Designing a small helical binder for an mRNA interferase

The site on this mRNA interferase, from a Chloroflexia bacterium, poses a problem of mixed chemistry. Exposed phenylalanine, leucine and isoleucine side chains lie among serines, threonines and arginines, so a binder has to cover oily surface without leaving the neighbouring polar groups buried and unpaired.

Target sequence: MPRLAEPKHGEVWNVMLDPVLGHEQAGVRPALVISNDSFNRAFQTLFIIVPFTRTDRGIPSQIRLLPPEGGLSTSSLMMCEQVRSVSIVRFRRRCGEVSEDTLLRVEQVIPRLIKRRTAIG

Starting binder, 69 residues: EDAEEELRRIFETASSLAELLIYLNRFFERYPLSPEEMKKLVERVAKKTNSKIAKKFLKFLKKVRKEAS

Co-folded model of the target and the binder:
Amino acid sequence: MPRLAEPKHGEVWNVMLDPVLGHEQAGVRPALVISNDSFNRAFQTLFIIVPFTRTDRGIPSQIRLLPPEGGLSTSSLMMCEQVRSVSIVRFRRRCGEVSEDTLLRVEQVIPRLIKRRTAIG
Amino acid sequence: EDAEEELRRIFETASSLAELLIYLNRFFERYPLSPEEMKKLVERVAKKTNSKIAKKFLKFLKKVRKEAS
Repeated sequence: MPRLAEPKHGEVWNVMLDPVLGHEQAGVRPALVISNDSFNRAFQTLFIIVPFTRTDRGIPSQIRLLPPEGGLSTSSLMMCEQVRSVSIVRFRRRCGEVSEDTLLRVEQVIPRLIKRRTAIG
Repeated sequence: EDAEEELRRIFETASSLAELLIYLNRFFERYPLSPEEMKKLVERVAKKTNSKIAKKFLKFLKKVRKEAS
């Protein structure tokens, strides 16, 4: 029997990201789990993640993460503007976890991005 | 007690699935309910609200559960 991953808040995992429905080989990328463990236990099959990129375009909503944090071997950027949900079956391998300071930075950026979109003009 | 009203506002305010999930994540942090109670409450309010985003959420949740089973 295959064992399902048990992703937890603050962990970095390699995750299969599907750019279109049914495309399983679209890309395995590191991603930070930002859903808290209460959320994770309630749904068990659904998680909120922030994917990483290695391309540095100087975008303020993208937060740099340097090895060895998160179990990374390469400098990466956490793309807060690309926050999304993923199924438990997409998780491949745990890389590590980030510091609480890194989590706080991500958690401060994401609400600002969401509020800006819903703000009344 | 007022959790249901707050959830209704969340389902009415969110304009995308990602936004909805961020709001739900924060809601879970603030309310000390068991995982089962939380799931039951959220799904009940989503059905009652019956907005486009609530329907999208319920469909997505069903799809994810099928994929995982």

Every structure and binding effect described here is computed, not measured. Mutations are always in the binder, and each variant is built on and compared with the running best, initially the starting binder.

Is binding predicted to be lost with Phe28Leu and Leu61Arg? Phe28 lies against target Ser38, Phe39, Ala42 and Phe43, and Leu61 against Phe43.

Result: Yes, predicted binding declines, and the variant is dropped. Leu28 reaches only the phenylalanines, while Arg61 keeps Phe43 and hydrogen-bonds to target Thr45. Either the reduced coverage or a charge beside an oily patch could be responsible.

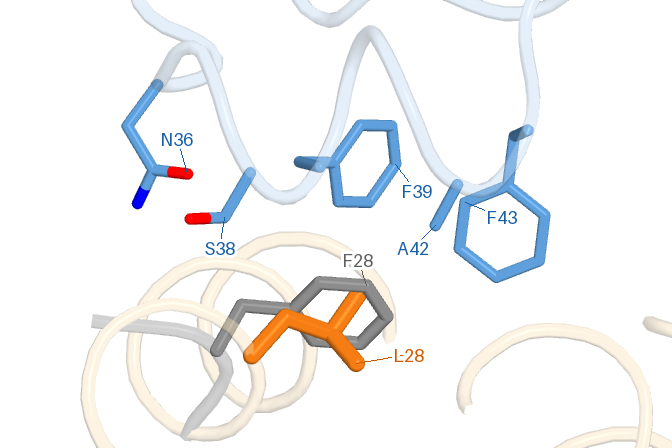
Phe28Leu near target Ser38, Phe39, Ala42 and Phe43, with the old side chain gray, the new one orange and target residues blue. In every panel, a dashed line is a polar contact in that particular model; only those that persist from model to model count as bonds in the text.

How would you characterise the binding outcome of Tyr23Arg and Val64Ala? Tyr23 grazes target Ile114, and Val64 rests on target Thr45, Leu46 and Ser87.

Result: Improved predicted binding, making this the running best. Arg23 has no lasting contact, and Ala64 keeps Thr45 and Ser87. Binder Leu61 now reaches target Leu46, and binder Asn25 hydrogen-bonds to the backbone of target Ile34. The helices may seat better, though neither mutation can be credited alone.

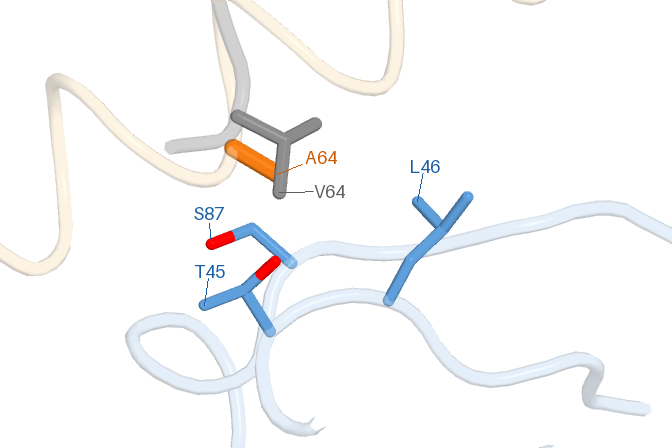
Val64Ala beside target Thr45, Leu46 and Ser87.

If the variant with Leu21Lys and Leu61Met were made, would it lose grip on the target? Leu21 touches target Ile48 and Ser85, and Leu61 touches Phe43 and Leu46.

Result: Yes, its modelled grip would loosen sharply, so it is discarded. Lys21 hydrogen-bonds to Ser85 but trades Ile48 for Leu46, while Met61 keeps the same partners. Placing a charge among hydrophobic side chains is the likelier cost.

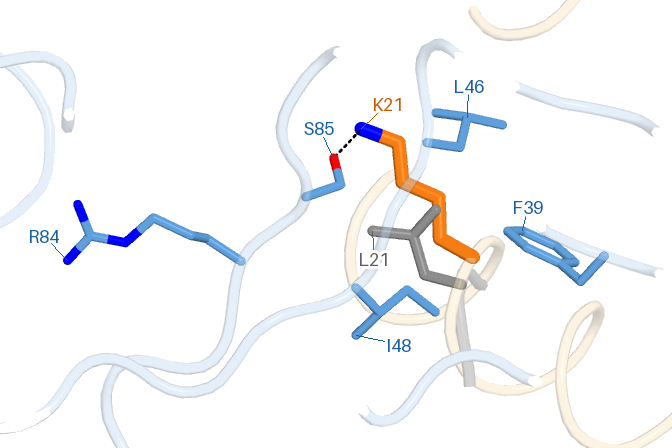
Leu21Lys among target Leu46, Ile48 and Ser85.

Could Arg8Lys, Lys39Met, Glu43Arg and Arg65Lys weaken the interaction? Arg8 has no stable contact, Lys39 brushes target Ala42 and Phe43, Glu43 brushes Phe43, and Arg65 leans on target Thr45.

Result: Yes, they are predicted to weaken it and are not kept. Met39 settles onto Ala42 and Phe43, but Lys65 only skims Thr45, and Lys8 and Arg43 hold nothing steadily. Binder Asn25 also loses its bond to target Ile34. These losses may outweigh the new packing.

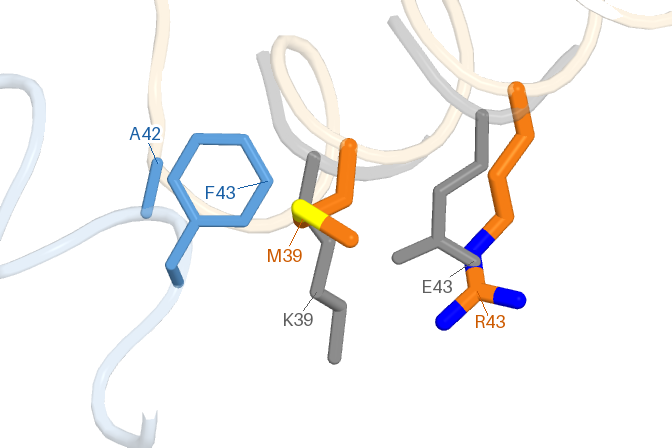
Lys39Met and Glu43Arg near target Ala42 and Phe43.

Is binding expected to be lost with Leu21Ile and Glu29Met? Leu21 sits on target Ile48 and Ser85, and Glu29 on target Asn36.

Result: Yes, computed binding declines, and the running best stands. Ile21 keeps its partners and adds target Arg84, while Met29 still meets Asn36. The contacts do not explain the decline, though isoleucine's branching close to the backbone may suit this helix less well.

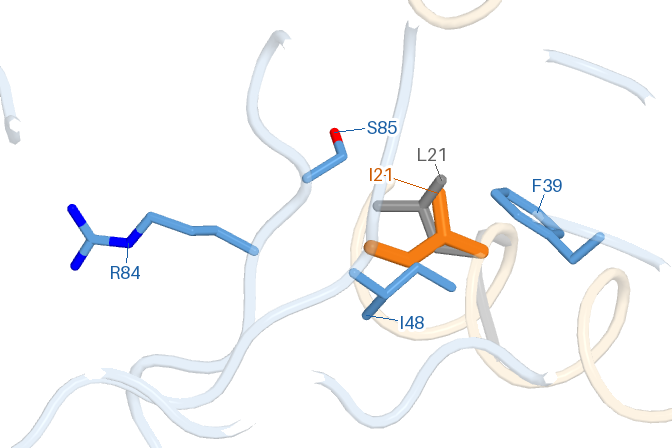
Leu21Ile beside target Ile48, Arg84 and Ser85.

What binding outcome follows from Phe28Leu, Glu43Tyr, Glu67Met and Ala68Asp? Phe28 covers target Ser38, Phe39, Ala42 and Phe43, and Glu43 grazes Phe43. Glu67 touches target Val89, hydrogen-bonds to Ser87 and forms a salt bridge with Arg90. Ala68 lightly meets target Thr45, Ile88 and Val89.

Result: Greatly impaired predicted binding, so none is retained. Leu28 keeps only Phe39 and Met67 only Val89. Tyr43 finds no steady partner, and Asp68 just skims Thr45. Losing aromatic coverage and polar pairing together probably accounts for the drop.

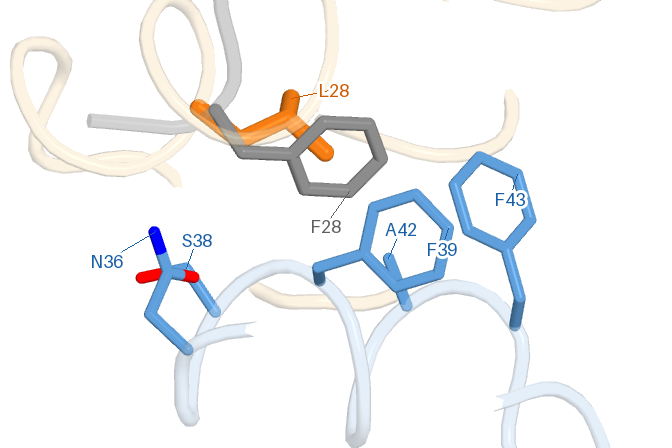
Phe28Leu facing target Ser38, Phe39, Ala42 and Phe43.

Would a variant carrying Glu36Lys and Leu61Ala lose its grip? Glu36 makes no regular contact, while Leu61 presses on target Phe43 and Leu46.

Result: No, its predicted grip stays about the same, and the running best is unchanged. Lys36 remains free, and Ala61 only grazes target Thr45 and Leu46. Leucine's packing here appears dispensable, unless the charge reversal compensates for it.

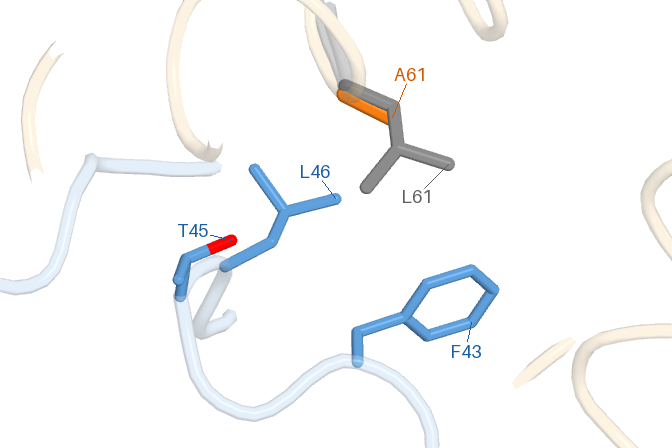
Leu61Ala near target Phe43, Thr45 and Leu46.

Could Glu29Gln and Phe57Lys weaken the interaction? Glu29 contacts target Asn36, and Phe57 contacts target Phe43.

Result: Yes, they likely weaken it in the model, and both are dropped. Gln29 keeps Asn36, but Lys57 leaves the target. Binder Val42 also slips off target Phe43, and binder Leu61 off Leu46, suggesting that the ring at 57 helps organise a hydrophobic cluster.

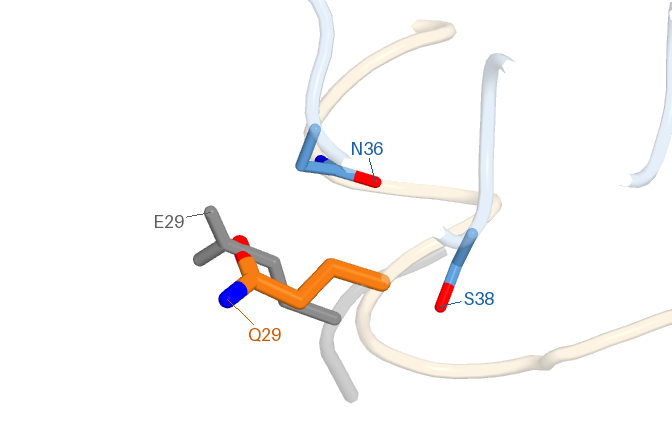
Glu29Gln beside target Asn36 and Ser38.

Is predicted binding lost with Glu19Tyr, Leu61Trp, Ala64Ser and Ala68Tyr? Glu19 rests on target Ile114, Leu61 on Phe43 and Leu46, and Ala64 on Thr45 and Ser87. Ala68 skims target Thr45, Ile88 and Val89.

Result: Yes, predicted binding declines, and the set is rejected. Tyr19 and Trp61 keep their predecessors' partners, Ser64 hydrogen-bonds to Thr45, and Tyr68 lies against Thr45 and Ile88. Yet binder Asn25 loses its bond to target Ile34, so the added bulk may shift the binder.

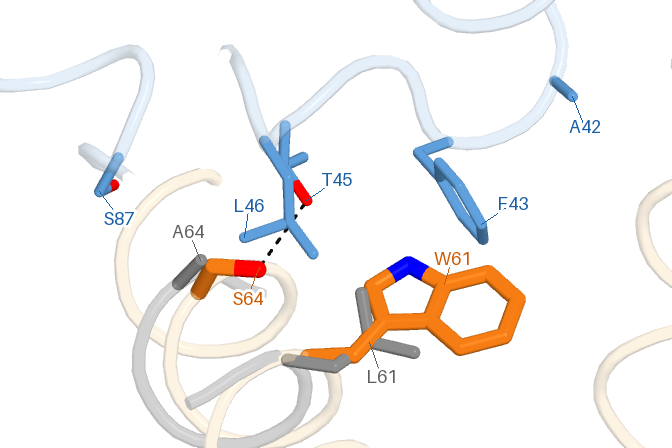
Leu61Trp and Ala64Ser near target Phe43, Thr45, Leu46 and Ser87.

How would you characterise the outcome of Ala18Tyr and Ala64Ser? Ala18 only just reaches target Val83 and Ile114, while Ala64 touches Thr45 and Ser87.

Result: Essentially unchanged predicted binding, so neither is adopted. Tyr18 spreads across target Glu81, Val83, Ile110, Leu113 and Ile114 and hydrogen-bonds to the backbone of Cys80. Ser64 again bonds to Thr45. The cost of stripping water from these polar groups may cancel the gain.

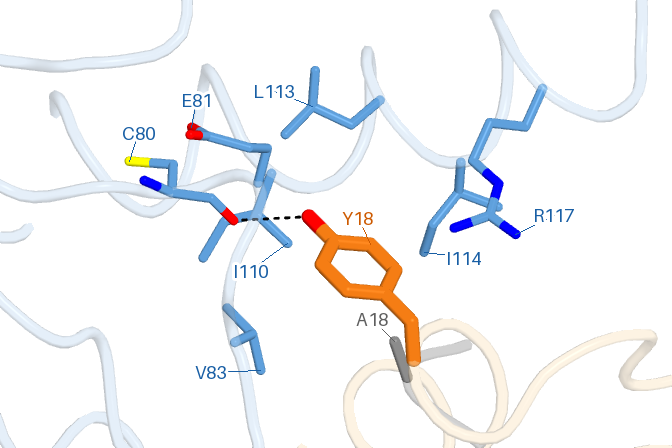
Ala18Tyr among target Cys80, Glu81, Val83, Ile110, Leu113 and Ile114.

If the Ala18Phe and Phe60Trp variant were made, would it lose grip? Ala18 brushes target Val83 and Ile114, and Phe60 brushes target Ser85.

Result: Yes, its computed grip would loosen greatly, and it is set aside. Phe18 meets only Val83, and Trp60 lies on target Leu46 and Ser85. Binder Leu61, Ala64 and Arg65 all lose contacts, and binder Glu29 nears the like-charged target Glu107. Tryptophan may be wedging its helix away.

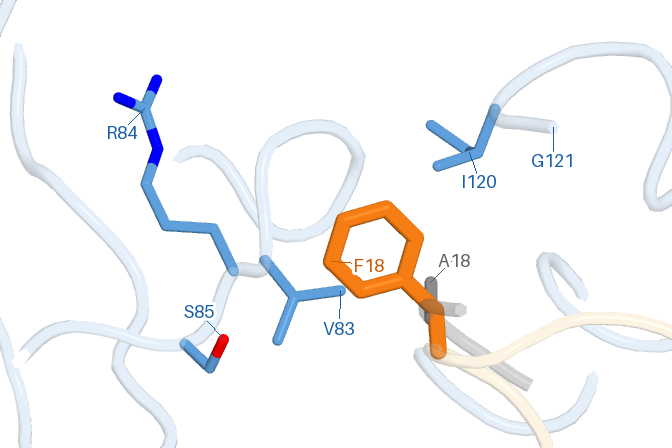
Ala18Phe near target Val83, Arg84 and Ser85.

Could Ser34Asn and Met38Ser weaken the interaction? Binder Ser34, in a loop, has no settled contact, and Met38 grazes target Ala42.

Result: Unlikely; they are predicted to strengthen it, and this becomes the running best. Asn34 stays unengaged, but the binder's new Ser38 sits against Ala42 and hydrogen-bonds to its backbone. Binder Leu24 also gains target Phe39. A short polar side chain plausibly allows a closer approach, although the loop mutation may contribute.

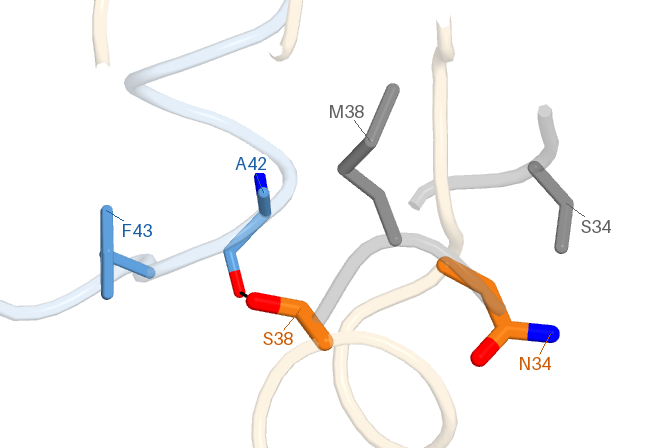
Met38Ser and Ser34Asn near target Ala42 and Phe43.

Is binding predicted to be lost with Leu33Met and Phe57Tyr? Leu33 lightly touches target Arg41 and Ala42, and Phe57 lies on target Phe43 and Leu46.

Result: Yes, predicted binding declines steeply, and the pair is discarded. Both new residues keep the same partners, so the contacts offer no explanation. One possibility is that tyrosine's hydroxyl is buried without a hydrogen-bond partner.

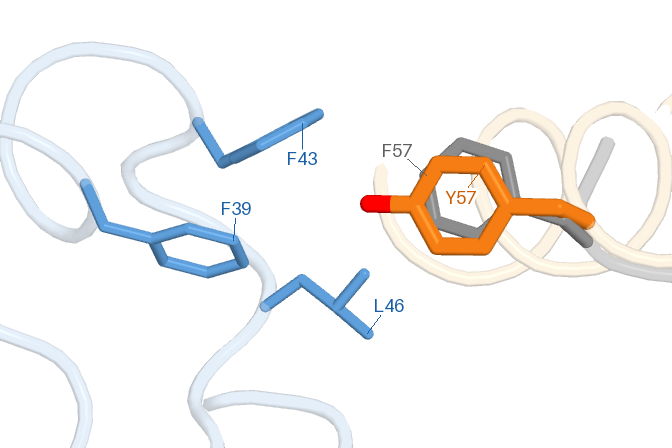
Phe57Tyr beside target Phe39, Phe43 and Leu46.

What is the binding outcome of Ile22Ala, Phe28Leu, Pro35Lys and Ala68Val? Ile22 covers target Ile110 and Ile114, and Phe28 spans target Ser38, Phe39, Ala42 and Phe43. Pro35 meets target Gln44, and Ala68 meets Thr45.

Result: Severely impaired predicted binding, leaving the running best in place. Ala22 hardly reaches the isoleucines, and Leu28 gives up Ala42 and Phe43 despite a backbone hydrogen bond to target Ser38. Lys35 adds target Arg41, and Val68 keeps Thr45. Thinner packing on both hydrophobic patches is the probable cause.

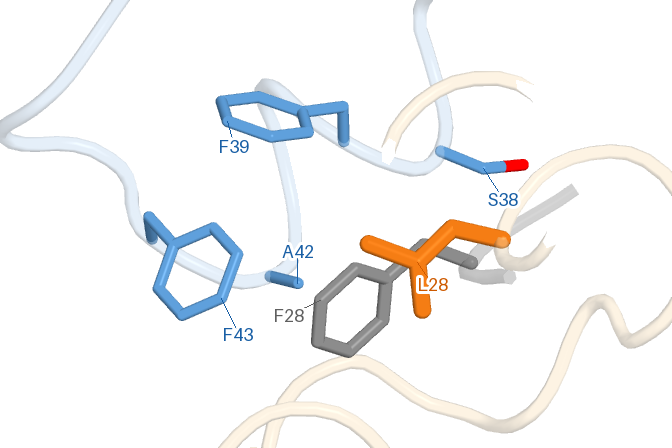
Phe28Leu against target Ser38, Phe39, Ala42 and Phe43.

Would a variant with Ile22Met, Asn34Glu, Ala46Val and Phe60Gln lose its grip? Ile22 rests on target Ile110 and Ile114, and Phe60 on target Leu46, Ser85 and Val86. Asn34 and Ala46 have no consistent contacts.

Result: No, its modelled grip would tighten, and it becomes the running best. Met22 extends its reach to target Ile34, Glu34 forms a salt bridge with target Arg41, and Gln60 trades packing for a hydrogen bond to Ser85. Val46 remains off the interface. Each new contact matches the local chemistry, but their shares cannot be separated.

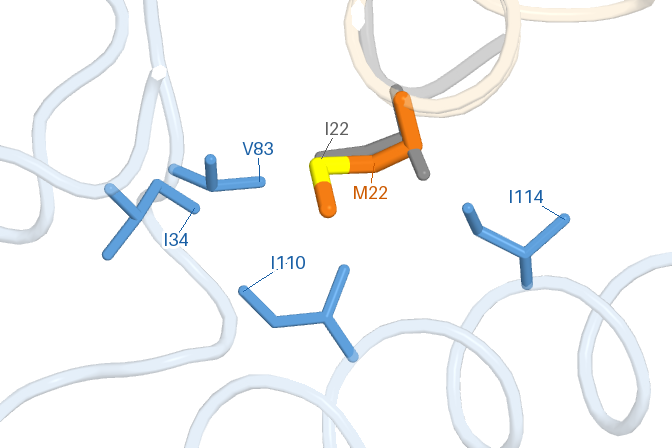
Ile22Met among target Ile34, Val83, Ile110 and Ile114.

Could Ala64Tyr and Ala68Ile weaken the interaction? Ala64 touches target Thr45 and Ser87, and Ala68 touches Thr45.

Result: Unlikely; predicted binding stays similar, and neither is carried forward. Tyr64 adds target Leu46 and Val86, and Ile68 adds target Leu4, while binder Phe28 loses target Ser38. This edge seems to accept bulk without rewarding it.

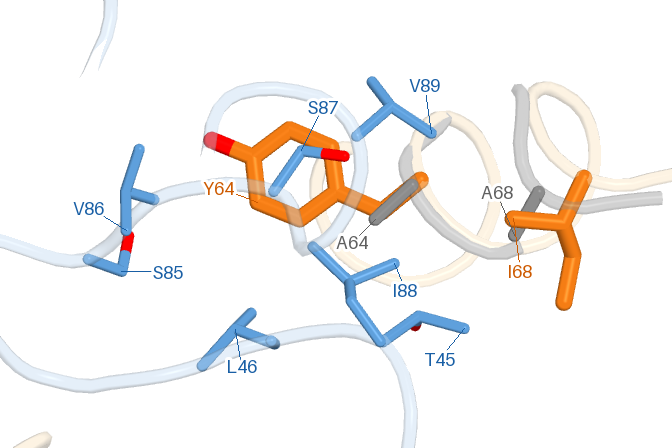
Ala64Tyr and Ala68Ile near target Thr45, Leu46, Val86 and Ser87.

The best design overall carries Ile22Met, Tyr23Arg, Ser34Glu, Met38Ser, Ala46Val, Phe60Gln and Val64Ala. It is predicted to bind far better than the starting binder, with a confidently modelled interface.

Final sequence: EDAEEELRRIFETASSLAELLMRLNRFFERYPLEPEESKKLVERVVKKTNSKIAKKFLKQLKKARKEAS

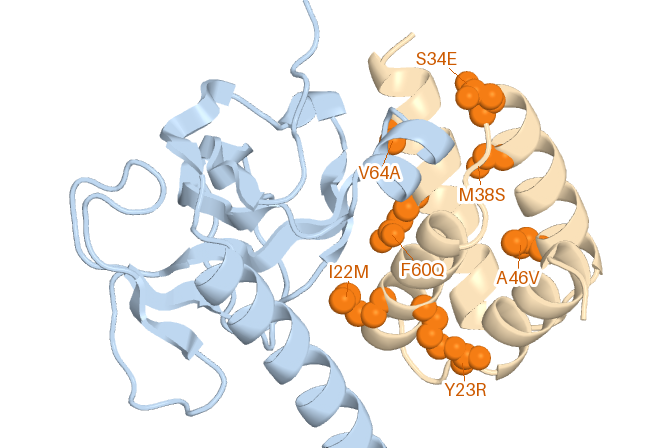
The final complex, with the target pale blue, the binder pale orange and side chains that differ from the start as orange spheres.

So what does this target want? The predictions favor phenylalanines at binder positions 28 and 57, covering the patch formed by target Phe39, Phe43 and Leu46. They favor Leu21 on target Ile48 and a sizeable hydrophobic residue, such as methionine, at 22 against target Ile34, Ile110 and Ile114. Binder Asn25, never mutated, hydrogen-bonds to target Ile34 and Asn36.

Around this core, the favored designs pair polar groups: binder Glu34 with target Arg41, Ser38 with the target Ala42 backbone, Gln60 with target Ser85, and Glu67 with target Ser87. Alanine suffices at binder positions 64 and 68.

Since mutations always came in groups, the cautions are inferences. The predictions argue against leucine at 28, lysine or tyrosine at 57, lysine or isoleucine at 21, alanine at 22 and tryptophan at 60, and against adding bulk merely to touch more of the target.